# Designing a minibinder against a bacterial GNAT acetyltransferase

The surface covered by the binder was built mainly from a target helix with exposed nonpolar side chains, bordered by strands on one side and another helix on the other. The target was a bacterial acetyltransferase (GNAT) domain-containing protein, and the binder had 78 residues.

Target sequence: MKSVFRTFEPSDLESLVALMKQLGYEHTMDSLAANVRRVKTREGEVFVAEVNGKVVGVISAIMDVRLAEGVSGEIVSLVVSDQARGLGLVLMAEAWLKQYTSNIRVRANVLRTEAHDFYEKQGYRLKKRQAVFQKEW

Starting binder: SMVDFVQIILENRDDPDTESIAEEIVERFRNASGKKLGEFIDFLKGLLQTEAIQGSPNIQKLIGEVIKRLEELIKRRQ

This is the structural model for those sequences.
């Protein structure tokens, strides 16, 4: 089975809409295209996994700058059918982030033990657990 | 770029002729600076320490062959 890992292209939008829905987010092609542009203009990137011409996975990487912590990279929005393609996407994101920082993080729901195992096998270690508080206006 | 380097390794991760592929990869990047070649080597060595790569025999072998050839290239430049 032949997998290609590459940077996002506009022709991928329809596939990405389906992948975001699988992740729990509803989008139109236009709204997702706008988000890709925002990611890239704010020091981020989007990579895809393609099998036989069909996009089957996506990952986003961003630069995260915080007053106390300084500059870190973060992997976000990973959707993929299996761990082998997930590894390829993570490696692409890490390669991109390493140009800017030596510190990379990913956040996973504490209840997703399969995701924890996936990242631990790639050398990530649990650093901390946090509650997320949200307010909407 | 590091992204281009990793992309090429991933494209060839299942090819059993790892020696020929490693030669092709290193030839493509032979003109990269010594600093850049060192960054490639460090990235790949880190991957070899992960359980994910250790559990994937073909890509592990490919990475090892690439590291060896990159180190030889740097040594010849000195």
């Amino acid at each position: 089975m032949k997998s290609v890992f590459r940077t996002f292209e506009p022709s991928d939008l329809e596939s990405l809409v389906a992948l975001m829905k699988q992740l729990g987010y509803e989008h139109t092609m236009d709204s997702l295209a706008a988000n890709v542009r925002r990611v890239k203009t704010r020091e981020g990137e989007v990579f895809v996994a393609e099998v036989n011409g069909k996009v089957v996975g996506v990952i986003s990487a961003i630069m995260d700058v915080r007053l106390a912590e300084g500059v870190s990279g973060e992997i976000v929005s990973l959707v993929v059918s299996d761990q082998a393609r997930g590894l390829g996407l993570v490696l692409m994101a890490e390669a991109w982030l390493k140009q800017y920082t030596s510190n990379i993080r990913v956040r996973a729901n504490v209840l997703r033990t399969e995701a924890h195992d996936f990242y631990e096998k790639q050398g990530y270690r649990l650093k901390k657990r946090q509650a997320v508080f949200q307010k909407e206006w | 770029s590091m992204v281009d380097f990793v992309q090429i390794i991933l494209e060839n991760r299942d090819d059993p002729d790892t020696e020929s592929i490693a030669e092709e990869i290193v030839e493509r990047f032979r003109n990269a600076s010594g600093k850049k070649l060192g960054e490639f080597i460090d990235f790949l060595k880190g991957l070899l320490q992960t359980e994910a790569i250790q559990g994937s025999p073909n890509i592990q072998k490919l990475i090892g062959e690439v590291i060896k050839r990159l180190e030889e290239l740097i040594k010849r430049r000195q």

The binder's first helix lay across target Phe5, Phe47, Leu91, Met92, Ala95 and Trp96. Its third helix met the central target helix, and the start of its fourth reached target Leu87 and Lys121.

All structures and outcomes here were computed predictions, and none was measured at the bench. Each step made replacements in the template, the best binder up to that point, and was judged against it.

## Step 1: Positions 13, 14, 51 and 52

The binder received lysine in place of Arg13, proline in place of Asp14, leucine in place of Glu51 and phenylalanine in place of Ala52. Arg13 had grazed the target and Asp14 had no steady contact. Glu51 and Ala52 had made backbone hydrogen bonds with target Lys121, and Ala52 also touched target Leu87.

The variant ranked far lower. It had no reliable pose, leaving the cause unresolved.

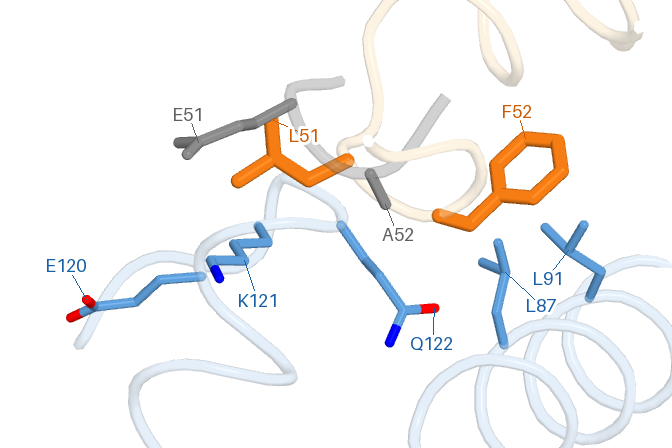
Phe52 and Leu51 laid onto the template's pose near target Leu87 and Lys121, with old side chains gray, new ones orange and target residues blue. Here and below, any dashes link polar atoms that lie close in one sampled model; a bond that most other predictions lack is treated as absent in the text.

## Step 2: Positions 2, 3, 6 and 51

This step put leucine in place of Met2, proline in place of Val3, methionine in place of Val6 and glutamine in place of Glu51. The first three had surrounded target Ala95, while Glu51 lay against target Lys121.

Predicted binding was greatly reduced. Without a dependable placement, no single replacement could be blamed.

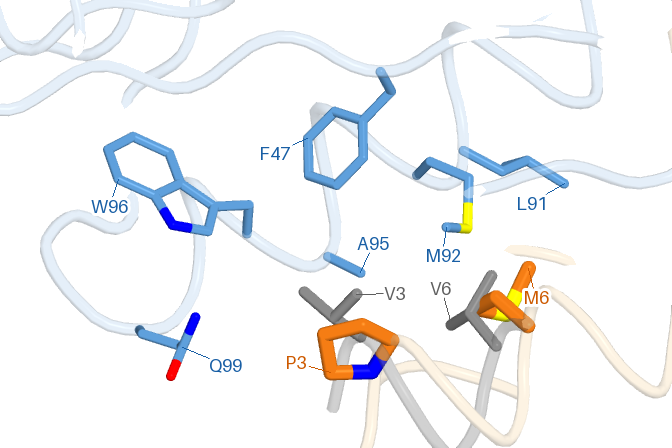
Pro3 and Met6 laid onto the template's pose near target Phe47, Leu91, Ala95 and Trp96.

## Step 3: Positions 7, 10, 13 and 47

Glutamate went in place of Gln7, methionine in place of Leu10, leucine in place of Arg13 and phenylalanine in place of Leu47. Gln7 had hydrogen-bonded to the backbone of target Phe5, Leu10 and Leu47 had shared target Leu91, and Arg13 was peripheral.

This design ranked far below the template, with its position uncertain. Glutamate lacks glutamine's side-chain hydrogen-bond donor, one possible cause among several.

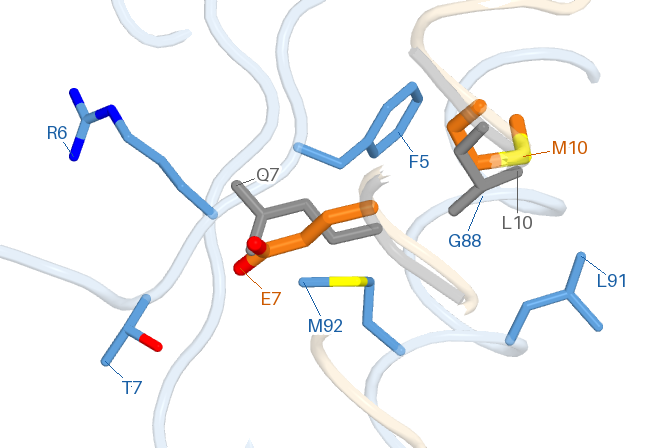
Met10 and Glu7 with target Phe5, Gly88, Leu91 and Met92.

## Step 4: Position 50

The only replacement was asparagine in place of Thr50, a loop residue resting on target Gln122.

Predicted binding fell sharply. Asn50 added a hydrogen bond to Gln122, but binder Ala52 lost target Leu87 and its backbone bond to target Lys121, and binder Phe43 lost target Glu94. In this setting, the new bond apparently came at the expense of the surrounding fit.

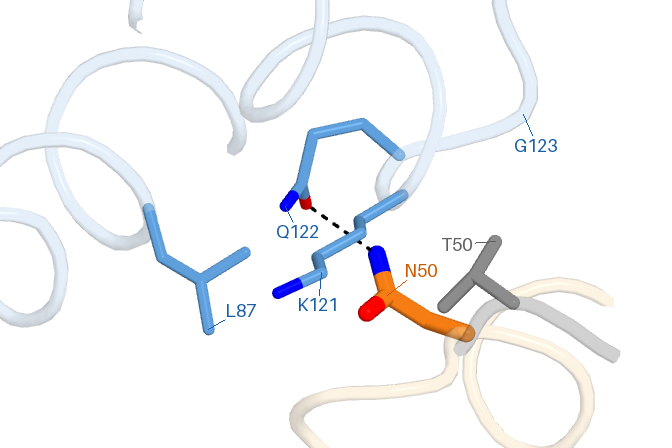
Asn50 in place of threonine, near target Lys121 and Gln122.

## Step 5: Positions 2, 43, 50 and 52

The variant carried asparagine in place of Met2, tyrosine in place of Phe43, aspartate in place of Thr50 and methionine in place of Ala52. Met2 had touched target Ala95, and Phe43 target Glu94, Ala95 and Lys98. Thr50 and Ala52 had adjoined target Gln122 and Lys121, respectively.

It ranked much lower. Asn2 and Tyr43 only brushed the target, and Asp50 sat near the like charge of target Glu94. Met52 lay on target Leu87 and Leu91, and the backbone bonds to Lys121 vanished. Looser packing and repulsion may both have contributed.

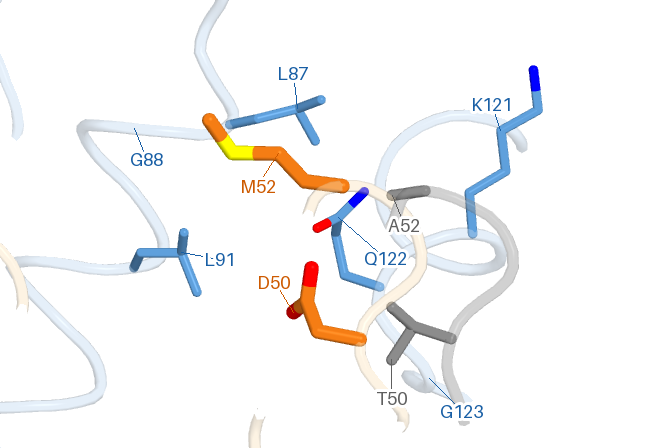
Met52 and Asp50 with target Leu87, Leu91, Lys121 and Gln122.

## Step 6: Position 52

Tyrosine was tried alone in place of Ala52, which had contacted target Leu87 and Lys121.

The result was a large reduction in predicted binding. The ring settled on target Leu87 and Leu91, giving up Lys121, while binder Leu47 lost Leu91 and binder Thr50 lost target Gln122. In this orientation, the ring probably displaced its neighbours.

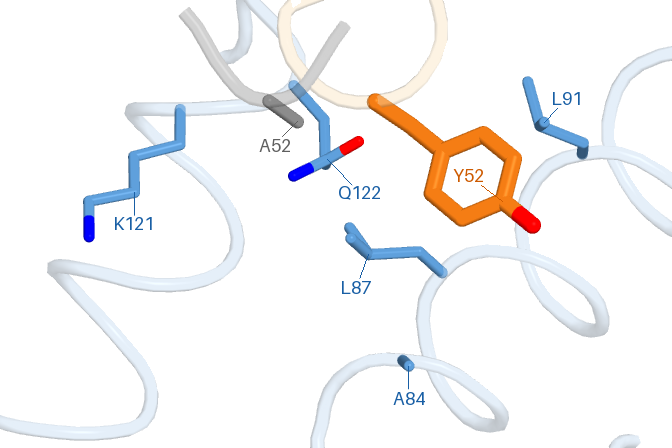
Tyr52 in place of alanine, with target Leu87, Leu91 and Lys121.

## Step 7: Positions 7, 14, 52 and 53

Here the binder had valine in place of Gln7, asparagine in place of Asp14, valine in place of Ala52 and leucine in place of Ile53. Gln7 had bonded to target Phe5, and Asp14 had no regular partner. Ala52 had rested on target Leu87, which Ile53 only skimmed.

The design ranked far lower and could not be placed with confidence. Valine cannot make glutamine's hydrogen bond, though that loss was not tested separately.

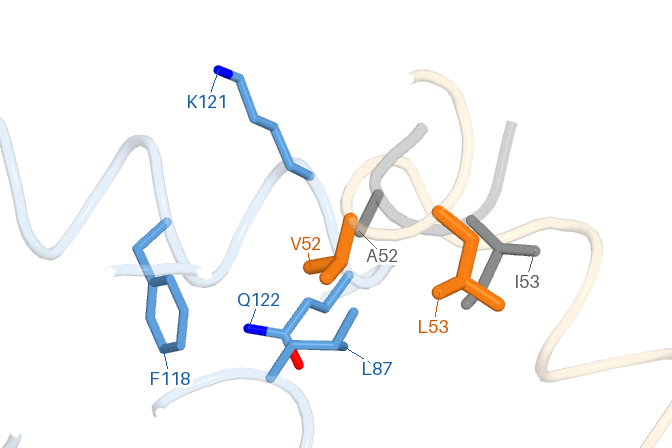
Val52 and Leu53 laid onto the template's pose near target Leu87, Phe118 and Lys121.

## Step 8: Position 3

This step tested proline in place of Val3, which had nestled against target Phe47, Ala95 and Trp96.

Predicted binding was reduced. Pro3 kept those partners and the first helix added contacts, but binder Ala52 no longer packed against target Lys121. Proline often suits a helix's first turn, yet its rigid ring may have shifted the binder's seating.

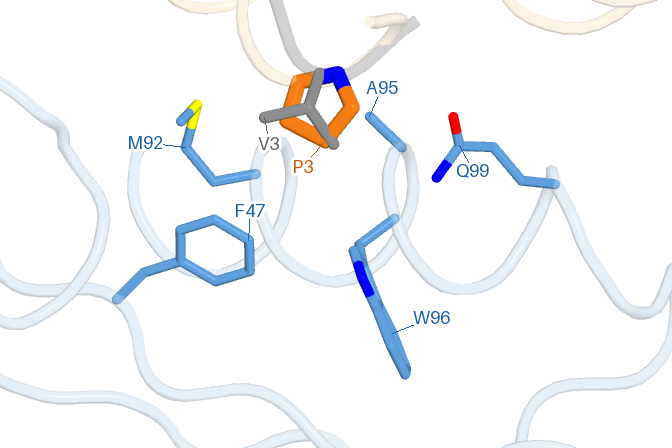
Pro3 in place of valine, with target Phe47, Ala95 and Trp96.

## Step 9: Position 53

The binder took valine in place of Ile53, a residue in only glancing contact with target Leu87.

Its ranking came out far lower. Val53 had no steady contact, and although the first helix gained contacts, binder Phe43, Leu47 and Ala52 lost target Glu94, Leu91 and Lys121, respectively. Isoleucine's extra carbon perhaps helped hold those residues in position.

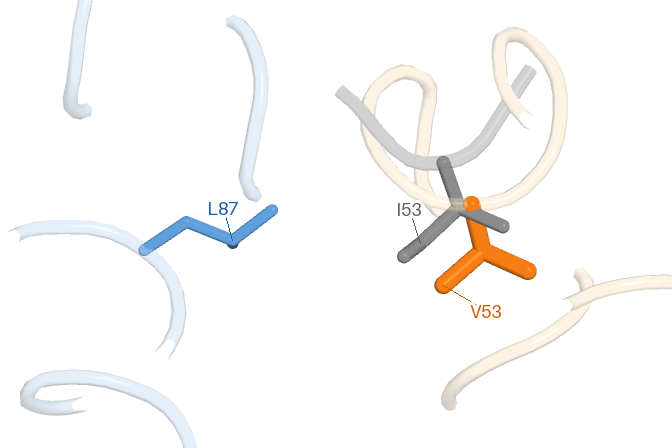
Val53 in place of isoleucine, with target Leu87.

## Step 10: Positions 3, 6, 10 and 50

Phenylalanine went in place of both Val3 and Val6, threonine in place of Leu10 and alanine in place of Thr50. The first three had covered the nonpolar patch around target Leu91 and Ala95, and Thr50 had touched target Gln122.

Predicted binding was much reduced, and no trustworthy pose emerged. Crowding by the rings or a gap left by threonine were plausible but untested explanations.

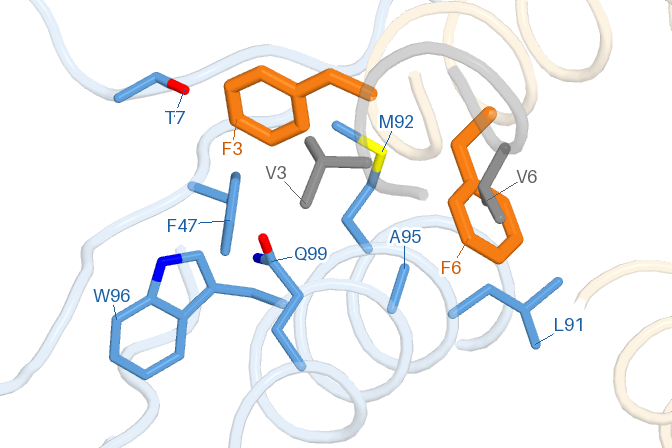
Phe3 and Phe6 laid onto the template's pose near target Phe47, Leu91, Ala95 and Trp96.

## Step 11: Positions 3, 11, 43 and 50

This variant combined proline in place of Val3, alanine in place of Glu11, and asparagine in place of both Phe43 and Thr50. Val3 and Phe43 had flanked target Ala95, Thr50 had met target Gln122, and Glu11 lacked a steady partner.

It ranked well below the template and found no convincing placement. Pro3 and Asn50 had each been unfavorable alone, and losing the Phe43 ring may have added to the cost.

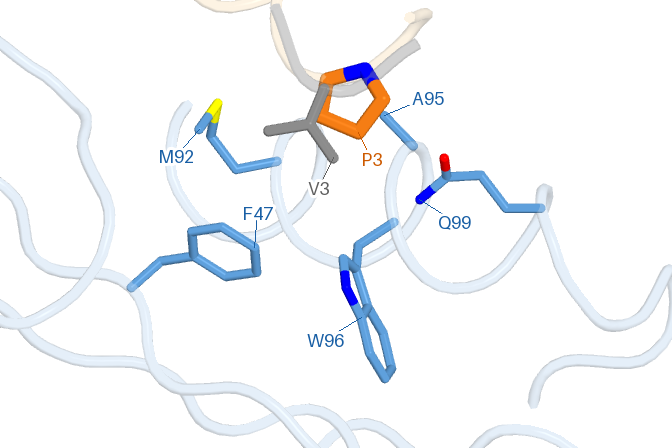
Pro3 in place of valine, near target Phe47, Met92 and Trp96.

## Step 12: Position 51

The replacement was proline in place of Glu51, which had both packed against target Lys121 and bonded with its backbone.

Predicted binding dropped steeply. Pro51 still touched Lys121, but its hydrogen bond was gone, and added contacts along the first helix did not compensate. Proline has no backbone NH to donate, a likely reason.

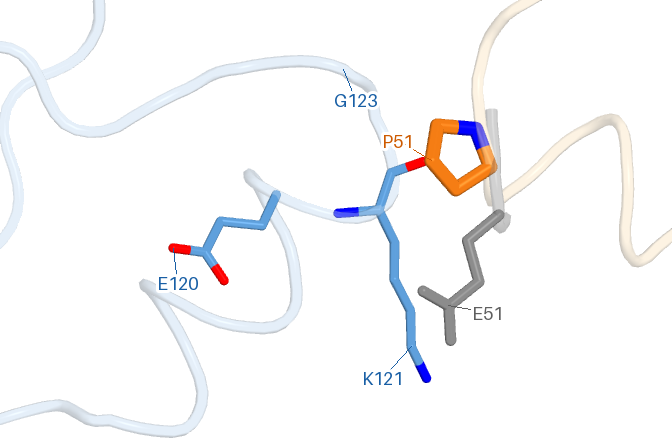
Pro51 in place of glutamate, with target Glu120, Lys121 and Gly123.

## Step 13: Position 52

Isoleucine was put in place of Ala52, the small residue beside target Leu87 and Lys121.

The variant ranked far lower. Ile52 kept only Leu87, while binder Phe43 lost target Glu94 and binder Leu47 lost target Leu91. Branching close to the backbone may have prevented a close approach to Lys121.

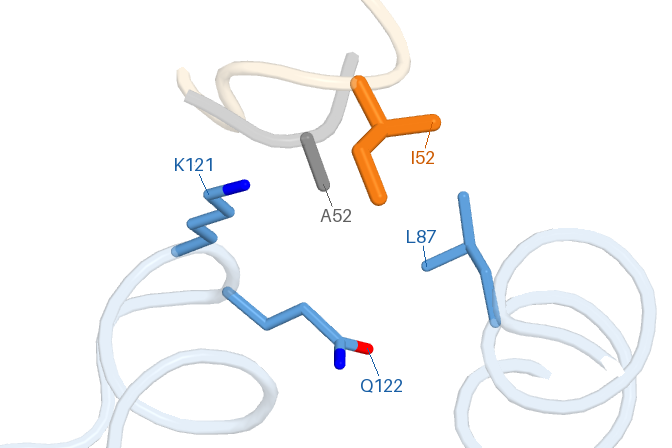
Ile52 in place of alanine, with target Leu87, Lys121 and Gln122.

## Step 14: Position 2

This step placed leucine alone in place of Met2, which had leaned on target Ala95.

Predicted binding was improved, and the variant became the template. Leu2 kept Ala95 and reached target Lys98, whose side chain offers a nonpolar stem. Met2 had also reached Lys98 in several lower-ranked variants, so the advantage probably lay in doing so without sacrificing contacts elsewhere.

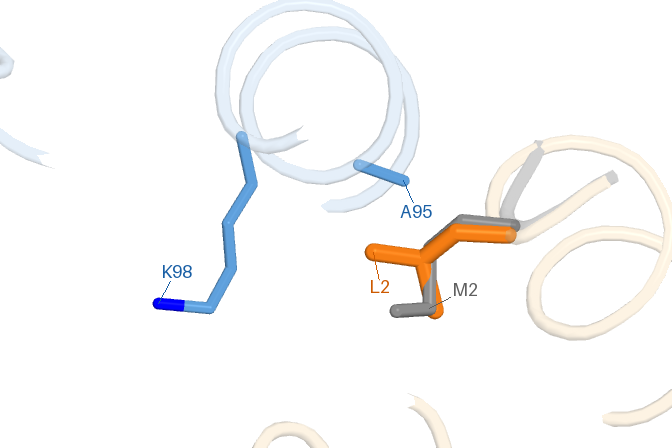
Leu2 in place of methionine, with target Ala95 and Lys98.

## Step 15: Positions 7, 47, 51 and 52

The Leu2 template received arginine in place of Gln7, tyrosine in place of Leu47, leucine in place of Glu51 and asparagine in place of Ala52. Gln7 had bonded to target Phe5, Leu47 had touched target Leu91, and the other two had bonded with target Lys121.

This design ranked much lower. Arg7 packed against target Phe5 and Met92, and Tyr47 against target Leu87 and Leu91, but Leu51 and Asn52 largely left the surface. Binder Gln54 gained a hydrogen bond to target Gln122, seemingly too little to offset the lost bonds to Phe5 and Lys121.

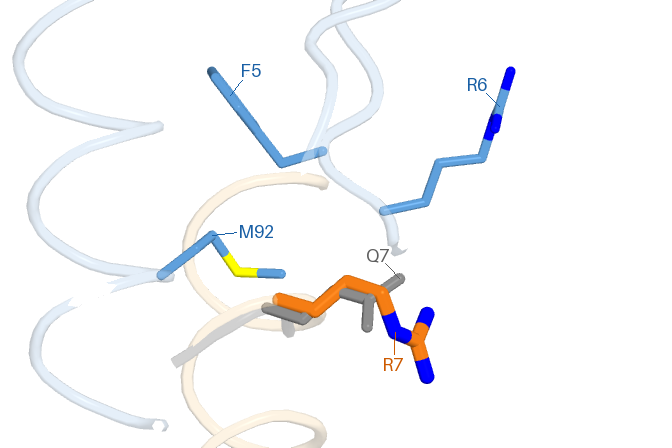
Arg7 in place of glutamine, with target Phe5, Arg6 and Met92.

## Step 16: Positions 11, 34, 50 and 52

The same template took glutamine in place of Glu11, serine in place of Gly34, asparagine in place of Thr50 and tyrosine in place of Ala52. In this template Glu11 had a backbone hydrogen bond to target Lys2, and Gly34 had no steady contact. Thr50 touched target Gln122, and Ala52 target Leu87 and Lys121.

The variant ranked higher and became the template. Gln11 only grazed Lys2, Ser34 stayed clear, and Asn50 rested on Gln122. Tyr52 gave up the backbone bond to Lys121, but hydrogen-bonded to target Gln83 and packed against target Leu87, Phe118, Lys121 and Gln122.

Unlike in step 6, the ring left target Leu91 to binder Leu47, which may explain the difference. Asn50 and Tyr52 had each ranked far lower alone on the starting design, so the gain belonged to the combination on the Leu2 template.

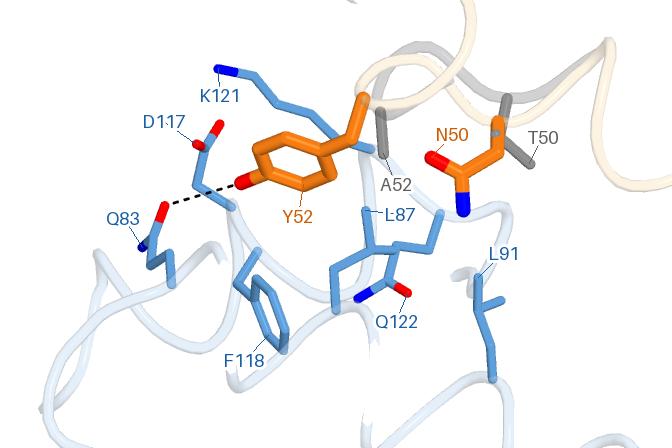
Tyr52 and Asn50 with target Gln83, Leu87, Phe118, Lys121 and Gln122.

## The resulting design

The step 16 design was the best overall, ranking above the start with a confidently predicted interface. It carried Leu2, Gln11, Ser34, Asn50 and Tyr52.

Final binder: SLVDFVQIILQNRDDPDTESIAEEIVERFRNASSKKLGEFIDFLKGLLQNEYIQGSPNIQKLIGEVIKRLEELIKRRQ

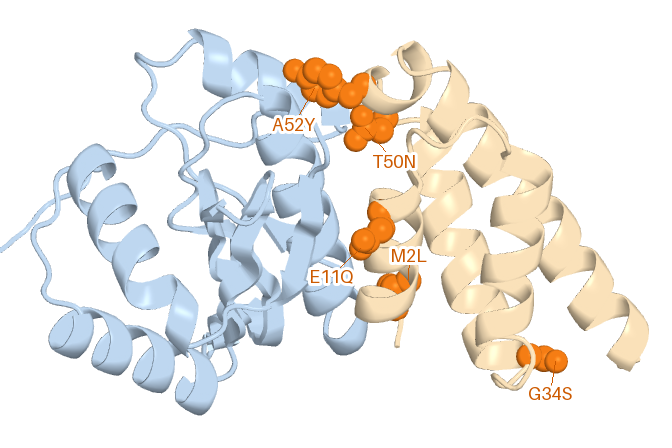
The whole final complex, with the target pale blue, the binder pale orange and side chains that differ from the start as orange spheres.

## What this target wanted

The predictions favored aliphatic side chains along the binder's first helix: Leu2, Val3, Val6 and Leu10 covered the target patch around Leu91, Met92 and Ala95. Binder Gln7 supplied a hydrogen bond to the backbone of target Phe5, and nonpolar Phe43 and Leu47 extended the packing. Replacements at 6, 7, 10, 43 and 47 came only in groups, so those preferences were less certain.

At the other end, the predictions favored a binder backbone at 51 able to bond with target Lys121, and isoleucine over valine at 53. Position 52 suited alanine, or tyrosine in the final combination, where it reached target Gln83 and Phe118 alongside the neutral, polar Asn50.

They argued against proline at binder positions 3 and 51, isoleucine at 52 and, tentatively, a negative charge at 50. Above all, they disfavored contacts gained at one end of the interface at the cost of the fit around target Leu91 and Lys121.